Nanobody recognition of an avian butyrophilin subfamily 1 member A1-like protein

A protein surface that mixes aromatic rings with amides and charged groups poses a double problem: a binder must cover the rings closely while replacing the hydrogen bonds that polar groups lose when water is displaced. The site considered here was such a surface, formed by strands and loops of an avian butyrophilin subfamily 1 member A1-like protein, of which the sequence may represent one domain. The binder was a nanobody of 124 residues. Every structure and outcome described below was computed, and none was measured.

Target sequence: MRKCSEEHRKDDGNWANITLDPATAHPRLVLSADRRSVRWEYGTGDAAAGSPCVLGSEAFTSGRHYWDVDVAQGQYCAVGVSRESPPYGSAGTGAFHPAEGIWAVQQWGFQNRALTRPPTALALPRVPRRIRVRLDCDWGEVAFRDADSGAPIFAFPPAAALAGQRLRPWFWLELGALALVR

Starting nanobody: QVQLVESVGGLVQPGDSLRLSCAASGPNFDDYAMAWFRQVPGKEREFVSHILNERFIDYADSVEGRFTISRDSAKRTVYLQMNTLAPEDTAAYYCAAQRVPRGGELPYGLKVSWGQGTLVTVSS

Backbone model:
């Protein structure tokens, strides 16, 4: 009976086959041909205004969904969900929190943080290699787990304002790479 | 492979300042995120501060406002200026380095390199 209860506890909803939307990608972010990974490129050219973000192509308004992100190469990255409508945009810099329509966790050098205002340092038992993002549109919950160990990372408090919104996977990356698992 | 050597620490009084340095040997110093950690015997190593560049600097809440991290690319050295020291700052301080992947480069097995540590004692 080793893993039976864990399979039943995986009531994270449906696995979402996320791809990255090149139309939303900051110029410093280079997407793979299959749109399942992104890397930062150093450049001498003009940096576009705004933060190096990219959205997933899929938008969600109801139900429960999850996806896994390989963050092993992302020492300066964040993963989560974003409101589809403003205030998301290339003009925003460094202001990632729920009041701006972003619910995410971040790897910031040697620290893991939840992007609350101010950011909340997370005491994780180990640095996660893969982060599971769980979105429950109906209850307004966004939660994060280590996809390998199953250990909780962070959960935002349920918010009625999340319900009824169009929500898209959201990624920030400044240095390194991220990949969607699968 | 980067090797890290911390400066000699010291015994100081409460309220004193002390500056630690950590020399990194090996190429590509600017590709490394540099950090300071500290450890009290019997406890887990705790984060103190990190720096990649002027845009990516961070401090533990317990030291913010008192400690300042900086780096000098020409000397391949990272510094920790510790002001307003208190007995709770007594610990072995460790320099750490981790290579940050560059665009178009996805090296696997990136590991944290650690110095041997240096003792800072703040007497009561």
């Amino acid at each position: 009976m080793r893993k039976c209860s864990e399979e039943h506890r995986k009531d994270d909803g449906n696995w979402a086959n996320i791809t990255l939307d090149p139309a939303t990608a900051h110029p410093r972010l280079v997407l793979s041909a299959d749109r399942r990974s992104v890397r930062w490129e150093y450049g001498t050219g003009d940096a576009a205004a705004g933060s190096p973000c990219v959205l997933g192509s899929e938008a969600f308004t109801s139900g429960r969904h999850y996806w896994d992100v390989d963050v092993a190469q992302g020492q300066y990255c964040a993963v989560g969900v974003s409101r589809e409508s403003p205030p998301y945009g290339s003009a925003g810099t460094g202001a990632f929190h729920p009041a701006e329509g972003i619910w995410a966790v971040q790897q910031w050098g040697f620290q893991n943080r939840a992007l609350t205002r101010p950011p909340t340092a997370l005491a994780l038992p180990r640095v996660p290699r893969r982060i599971r993002v769980r979105l429950d549109c109906d209850w307004g919950e966004v939660a994060f787990r280590d996809a390998d160990s199953g250990a909780p990372i962070f959960a935002f408090p349920p918010a009625a304002a999340l319900a009824g919104q169009r929500l898209r996977p959201w990624f920030w990356l400044e240095l390194g790479a991220l990949a969607l698992v699968r | 492979q980067v090797q890290l050597v911390e400066s000699v620490g010291g015994l100081v009084q409460p309220g004193d300042s002390l500056r630690l340095s950590c020399a990194a040997s090996g190429p590509n110093f600017d590709d490394y995120a540099m950090a300071w950690f500290r450890q009290v015997p019997g406890k887990e190593r705790e984060f103190v501060s990190h720096i990649l560049n002027e845009r990516f600097i961070d401090y533990a809440d317990s030291v913010e406002g008192r400690f300042t991290i900086s780096r000098d690319s020409a000397k391949r050295t990272v510094y920790l200026q510790m002001n307003t020291l208190a007995p709770e700052d007594t610990a072995a301080y460790y320099c750490a380095a981790q290579r940050v992947p560059r665009g178009g480069e996805l090296p696997y097995g990136l590991k944290v390199s650690w110095g041997q540590g240096t003792l800072v004692t703040v007497s009561s």

Residues are numbered sequentially along each chain, without an antibody numbering scheme, and all mutations were in the nanobody. In the starting model, its Ala33, Ala35, Phe37, Phe47, His50, Gln98 and Val112 surrounded target Phe110. CDR2 lay against target Tyr76 and Trp108, while CDR3 reached target Tyr42, Gln73 and Leu175.

1. With Phe56Leu in CDR2 and Val100Ser in CDR3, the variant ranked lower than the starting design and was set aside. Phe56 had rested against target Tyr76, Trp108 and Glu174, and Val100 against target Tyr76 and Leu175. No reliable pose emerged, but both mutations reduced the nonpolar surface available to cover the tyrosine, a plausible cost.

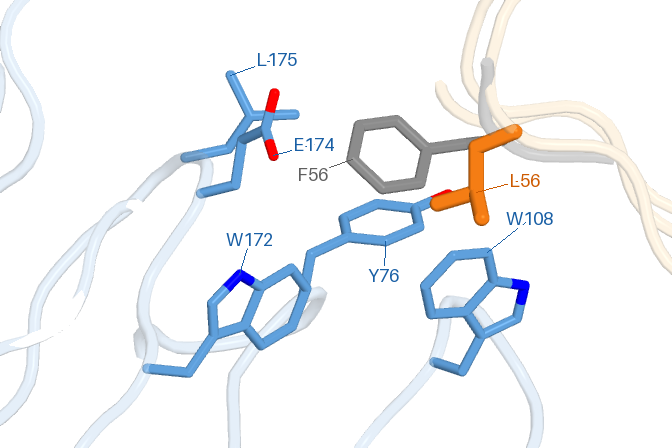
Phe56Leu laid onto the earlier pose near target Tyr76, Trp108, Glu174 and Leu175, with the old side chain gray, the new one orange and target residues blue. The close-ups each come from a single predicted structure, whose polar contacts are dashed; the text counts only contacts that most of the models share.

2. The CDR3 mutations Leu106Gly and Gly109Arg gave stronger predicted binding, and this variant became the best design so far. Position 106 only grazed target Gln73 before and after, and position 109 made no persistent contact as either residue. The contacts therefore left the gain unexplained, and neither mutation could be credited alone.

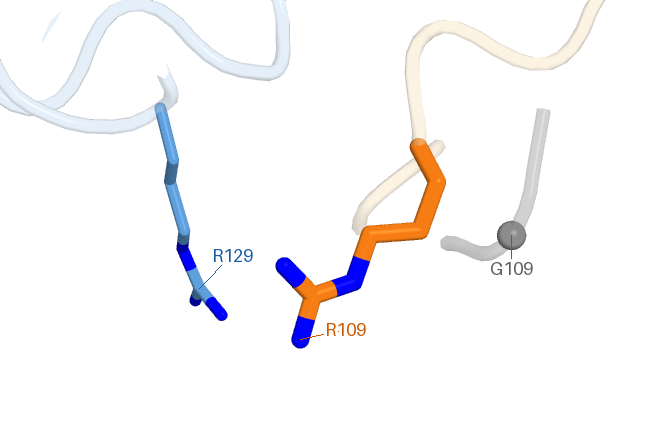
Gly109Arg, shown with target Arg129.

3. Ala33Ile in CDR1, combined with Tyr108Asp in CDR3, lowered predicted affinity and was not retained. Ile33 reached beyond target Phe110 to Gln75 and Tyr76, and Asp108 formed a salt bridge with target Arg129, where the tyrosine had made no lasting contact. Other contacts appeared at target Gln75 and Leu175, but the nanobody's His50 lost its packing on target Gly109. The branched isoleucine may have crowded the region around Phe110 despite touching more of the target.

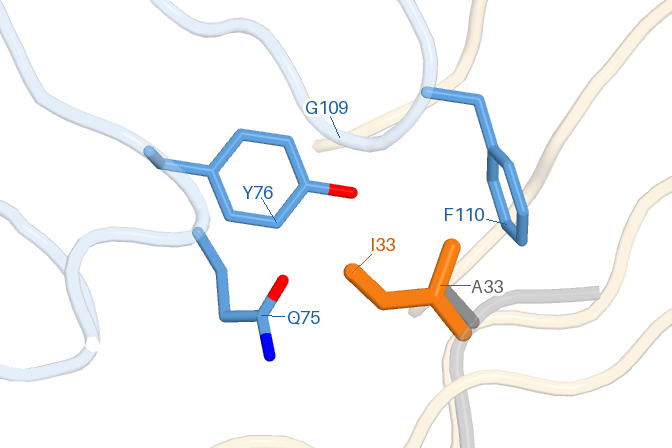
Ala33Ile, shown with target Gln75, Tyr76, Gly109 and Phe110.

4. When Ala33Ile was paired with Gly106Leu, the variant ranked far lower than the best design so far, which remained variant 2. Ala33 had touched target Phe110 and Gly106 had grazed target Gln73, but their replacements could not be placed with confidence. Crowding at position 33 was again possible, although each new residue had been accommodated in an earlier model.

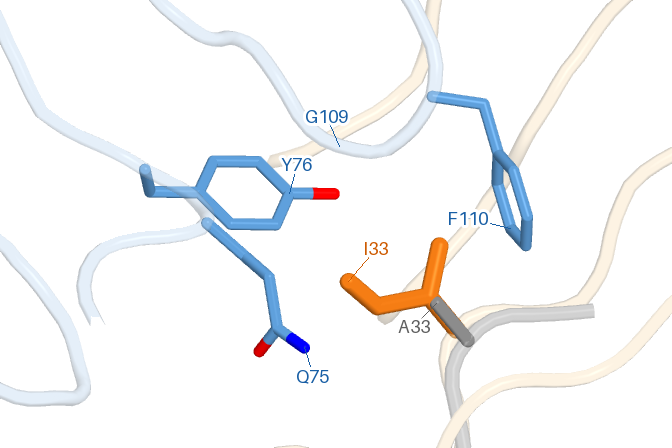
Ala33Ile beside target Gln75, Tyr76, Gly109 and Phe110.

5. For Asp58Gly in CDR2 together with Tyr108Asp, predicted binding was much weaker, and the pair was discarded. Asp58 had packed against target Trp108 and hydrogen-bonded to target Gln111, whereas the nanobody's Tyr108 had no regular partner. Glycine removed those side-chain interactions, but without a dependable pose it was unclear whether this caused the decline.

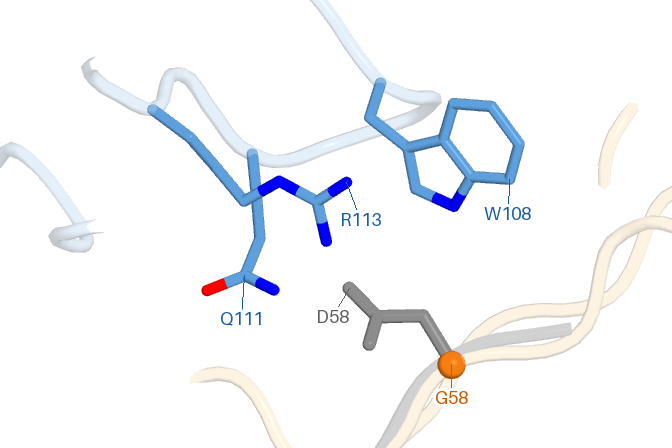
Asp58Gly laid onto the earlier pose, with target Trp108, Gln111 and Arg113.

6. A variant carrying Gln98Met and Tyr108Asp, both in CDR3, ranked much lower and was also dropped. Gln98 had hydrogen-bonded to target Gln75 while packing against it and Phe110; Tyr108 had offered no stable contact. Methionine is similar in size to glutamine but lacks its amide, so a lost polar pairing was a candidate explanation, though the pose was too uncertain to show it.

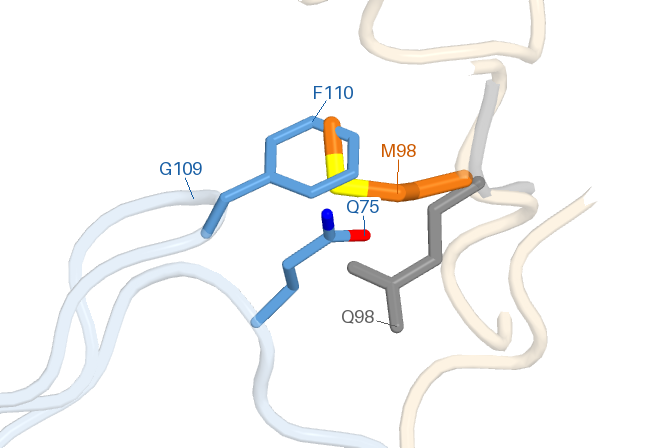
Gln98Met laid onto the earlier pose, with target Gln75, Gly109 and Phe110.

7. Ala35Met in CDR1 and Arg102Gly in CDR3 lowered predicted affinity sharply, leaving variant 2 in place. Ala35 had sat against target Phe110, and Arg102 against target Tyr42. No credible complex was obtained. Methionine may have overfilled the space beside the phenylalanine, or glycine may have uncovered the tyrosine and loosened the loop.

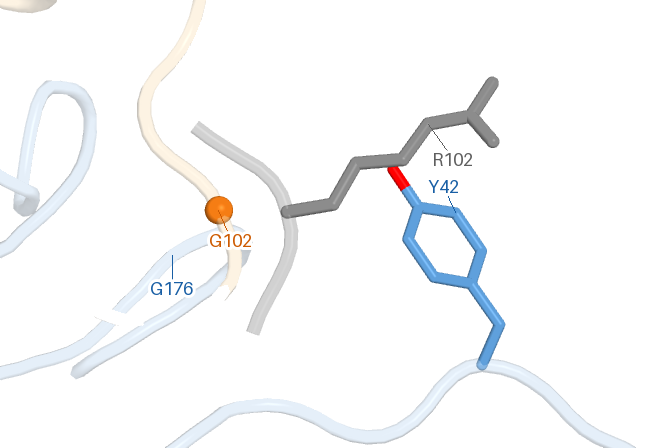
Arg102Gly laid onto the earlier pose, with target Tyr42 and Gly176.

8. After Leu52Ala in CDR2 and Gly106Arg in CDR3, predicted binding was far weaker, and neither was kept. Leu52 had covered part of target Tyr76, which alanine would do less well, while arginine brought bulk and charge to a position that had only brushed target Gln73. With the pose unresolved, either could have been responsible.

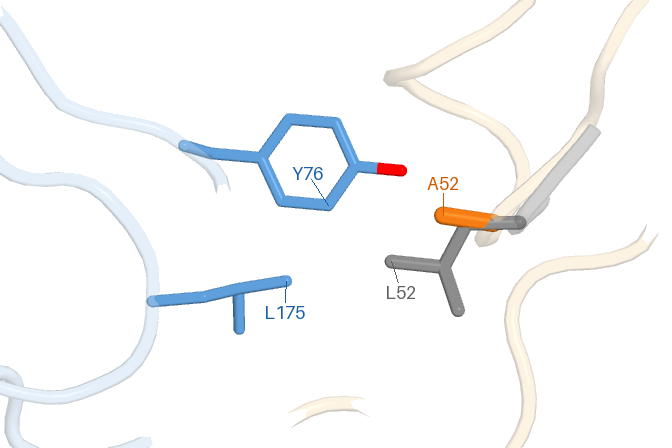
Leu52Ala, shown with target Tyr76 and Leu175.

9. Gln98Met alone ranked far lower than the best design so far and was rejected. It yielded no trustworthy pose, showing that this mutation was enough to produce a decline like that of variant 6. The likely inference was that position 98 needed both to pack beside target Phe110 and to offer target Gln75 a hydrogen bond.

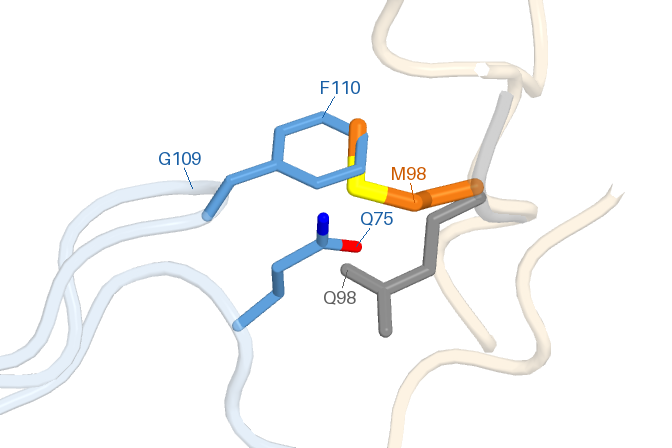
Gln98Met laid onto the earlier pose beside target Gln75, Gly109 and Phe110.

10. Combining Asp58Gly with Gly104Asp in CDR3 gave much lower predicted affinity, so variant 2 again stood. The first mutation removed the side chain that met target Trp108 and Gln111; the second added charge and restricted the backbone at a position without sustained target contact. No convincing pose was available to separate their effects.

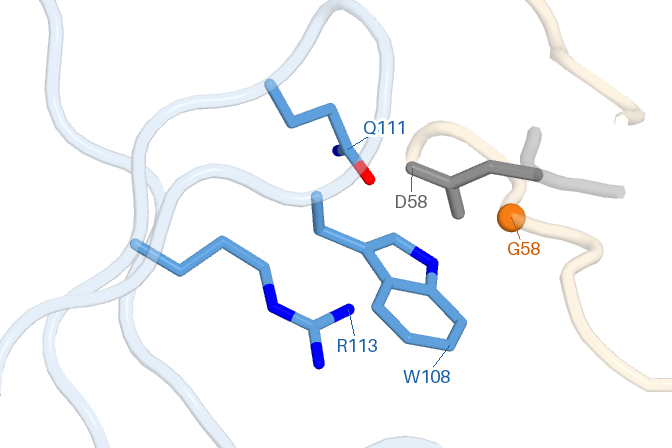
Asp58Gly, shown with target Trp108, Gln111 and Arg113.

11. Tyr108Asp alone ranked higher and became the best design so far. Where the tyrosine had made no persistent contact, the aspartate only grazed target Ala72, too little to explain the gain. The salt bridge of variant 3 was not seen. Because that variant differed from this one only by Ala33Ile, its lower rank now pointed to the isoleucine.

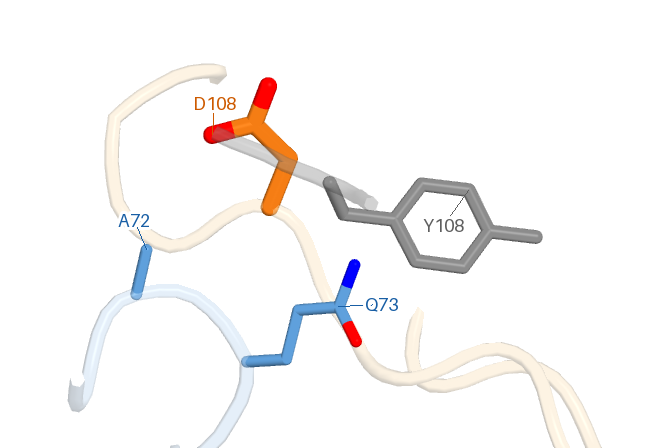
Tyr108Asp, shown with target Ala72 and Gln73.

12. Adding Asp58Gly and Gly106Leu to variant 11 strengthened predicted binding, and both were carried forward. Position 58 gave up its packing on target Trp108, its hydrogen bond to Gln111 and a salt bridge to Arg113. In exchange, the backbones of the nanobody's Ile57 and Tyr59 hydrogen-bonded to target Trp108 and Gln111 respectively, suggesting that glycine let CDR2 settle closer. Leu106 packed against target Gln73 and Ala177, where glycine had only brushed the former. This leucine was the sole difference from variant 5, yet it had also been present in variant 4, so its value evidently depended on the surrounding sequence.

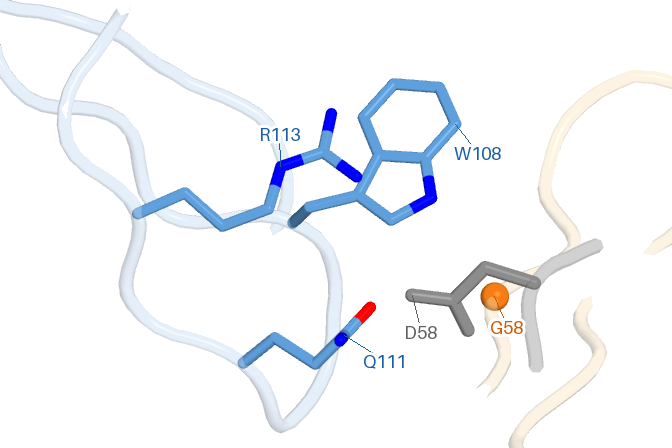
Asp58Gly beside target Trp108, Gln111 and Arg113.

13. With the CDR3 mutations Pro101Gly and Leu110Phe, the variant ranked far lower than variant 12 and was abandoned. The Pro101 backbone had hydrogen-bonded to target Tyr42, and Leu110 had packed against target Ala72, Val127 and Arg129. Neither replacement held a contact, the pose shifted, and CDR3 lost further packing at target Gln73, Gln75 and Ala177. A more flexible backbone, an oversized ring or both may have dislodged the loop.

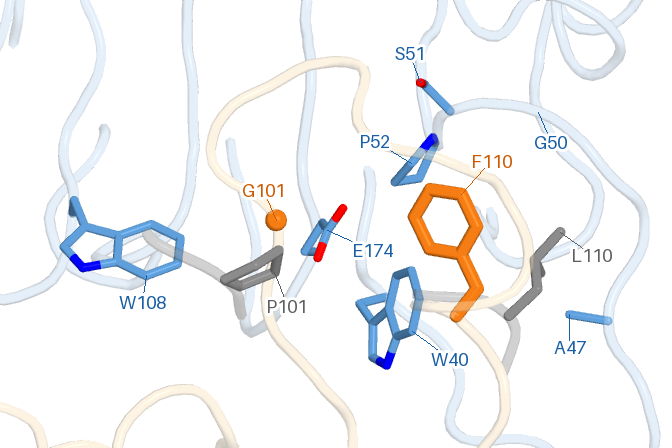
Leu110Phe and Pro101Gly, with the old binder laid onto the new pose and target residues including Trp40, Pro52, Trp108 and Glu174.

14. Arg99Glu with Pro101Gly gave lower predicted affinity, and variant 12 was retained. The backbone hydrogen bonds from these positions to target Gln75 and Tyr42 dwindled to glancing contacts, and target Leu175 exchanged the nanobody's Val100 for Leu52 as a packing partner. Both variants lacking Pro101 were consistent with its ring holding CDR3 in shape, although the charge reversal could also have contributed here.

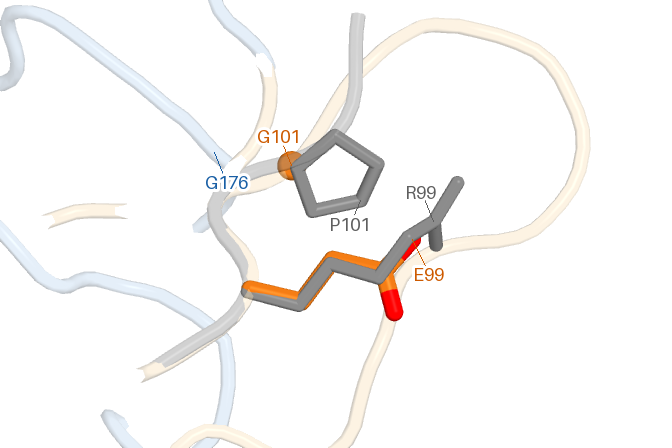
Pro101Gly and Arg99Glu, with the old binder laid onto the new pose and target Gly176 drawn.

15. For Ala35Gln and Arg109Ser, predicted binding was much weaker, and the variant, which had no reliable pose, was not kept. Ala35 had packed against target Phe110. The nanobody's Arg109, though unengaged when introduced, had by variant 12 come to lie along target Gln75 and Gln107, hydrogen-bonding to Gln107, Asn112 and the backbones of target Ala72, Gly109 and Gln111. Serine would be too short to span this network, and glutamine may have crowded the phenylalanine; the two effects were not separated.

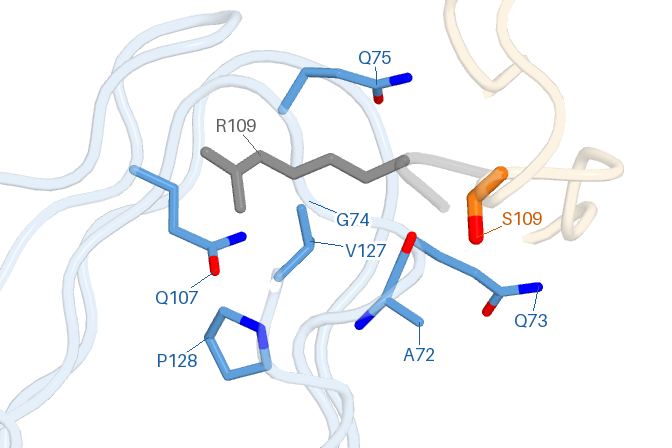
Arg109Ser laid onto the earlier pose, with target residues including Ala72, Gln73, Gln75 and Gln107.

The best design overall was variant 12, which carried Asp58Gly, Tyr108Asp and Gly109Arg, with the original Leu106 restored. It ranked far higher than the starting design, although its predicted interface was of only moderate confidence.

Final nanobody: QVQLVESVGGLVQPGDSLRLSCAASGPNFDDYAMAWFRQVPGKEREFVSHILNERFIGYADSVEGRFTISRDSAKRTVYLQMNTLAPEDTAAYYCAAQRVPRGGELPDRLKVSWGQGTLVTVSS

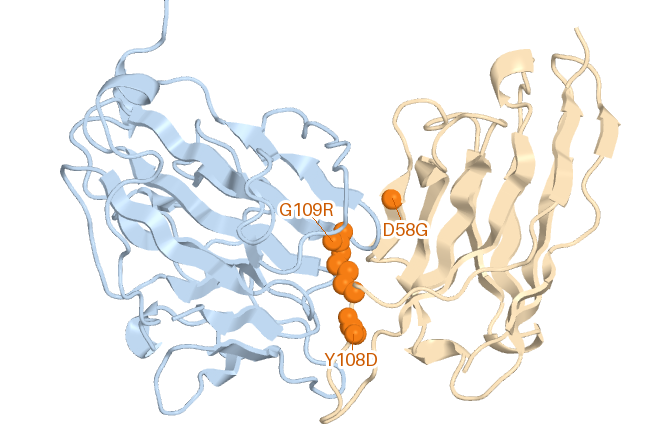
The final complex, with the target pale blue, the nanobody pale orange and side chains that differ from the start as orange spheres.

Taken together, the predictions favored enclosing target Phe110 with the nanobody's Phe37, Phe47, His50 and Val112, while keeping alanine at positions 33 and 35. Target Tyr76, Trp108 and Leu175 were covered by nonpolar Leu52, Phe56 and Val100, with Arg55 pairing with target Glu174 at the edge. The polar part of the site suited an amide at position 98, facing target Gln75, and a long hydrogen-bond donor at 109, reaching target Gln107 and Asn112. The models also favored proline at 101, aspartate at 108 and leucine at 110, and favored glycine at 58 only in the variant that had both Leu106 and Asp108. They argued against methionine at 98 and isoleucine at 33 and, less directly because the mutations came in pairs, against enlarging 35 or 110, trimming the nonpolar cover of target Tyr76, shortening Arg109 or introducing glycine at 101 or 102.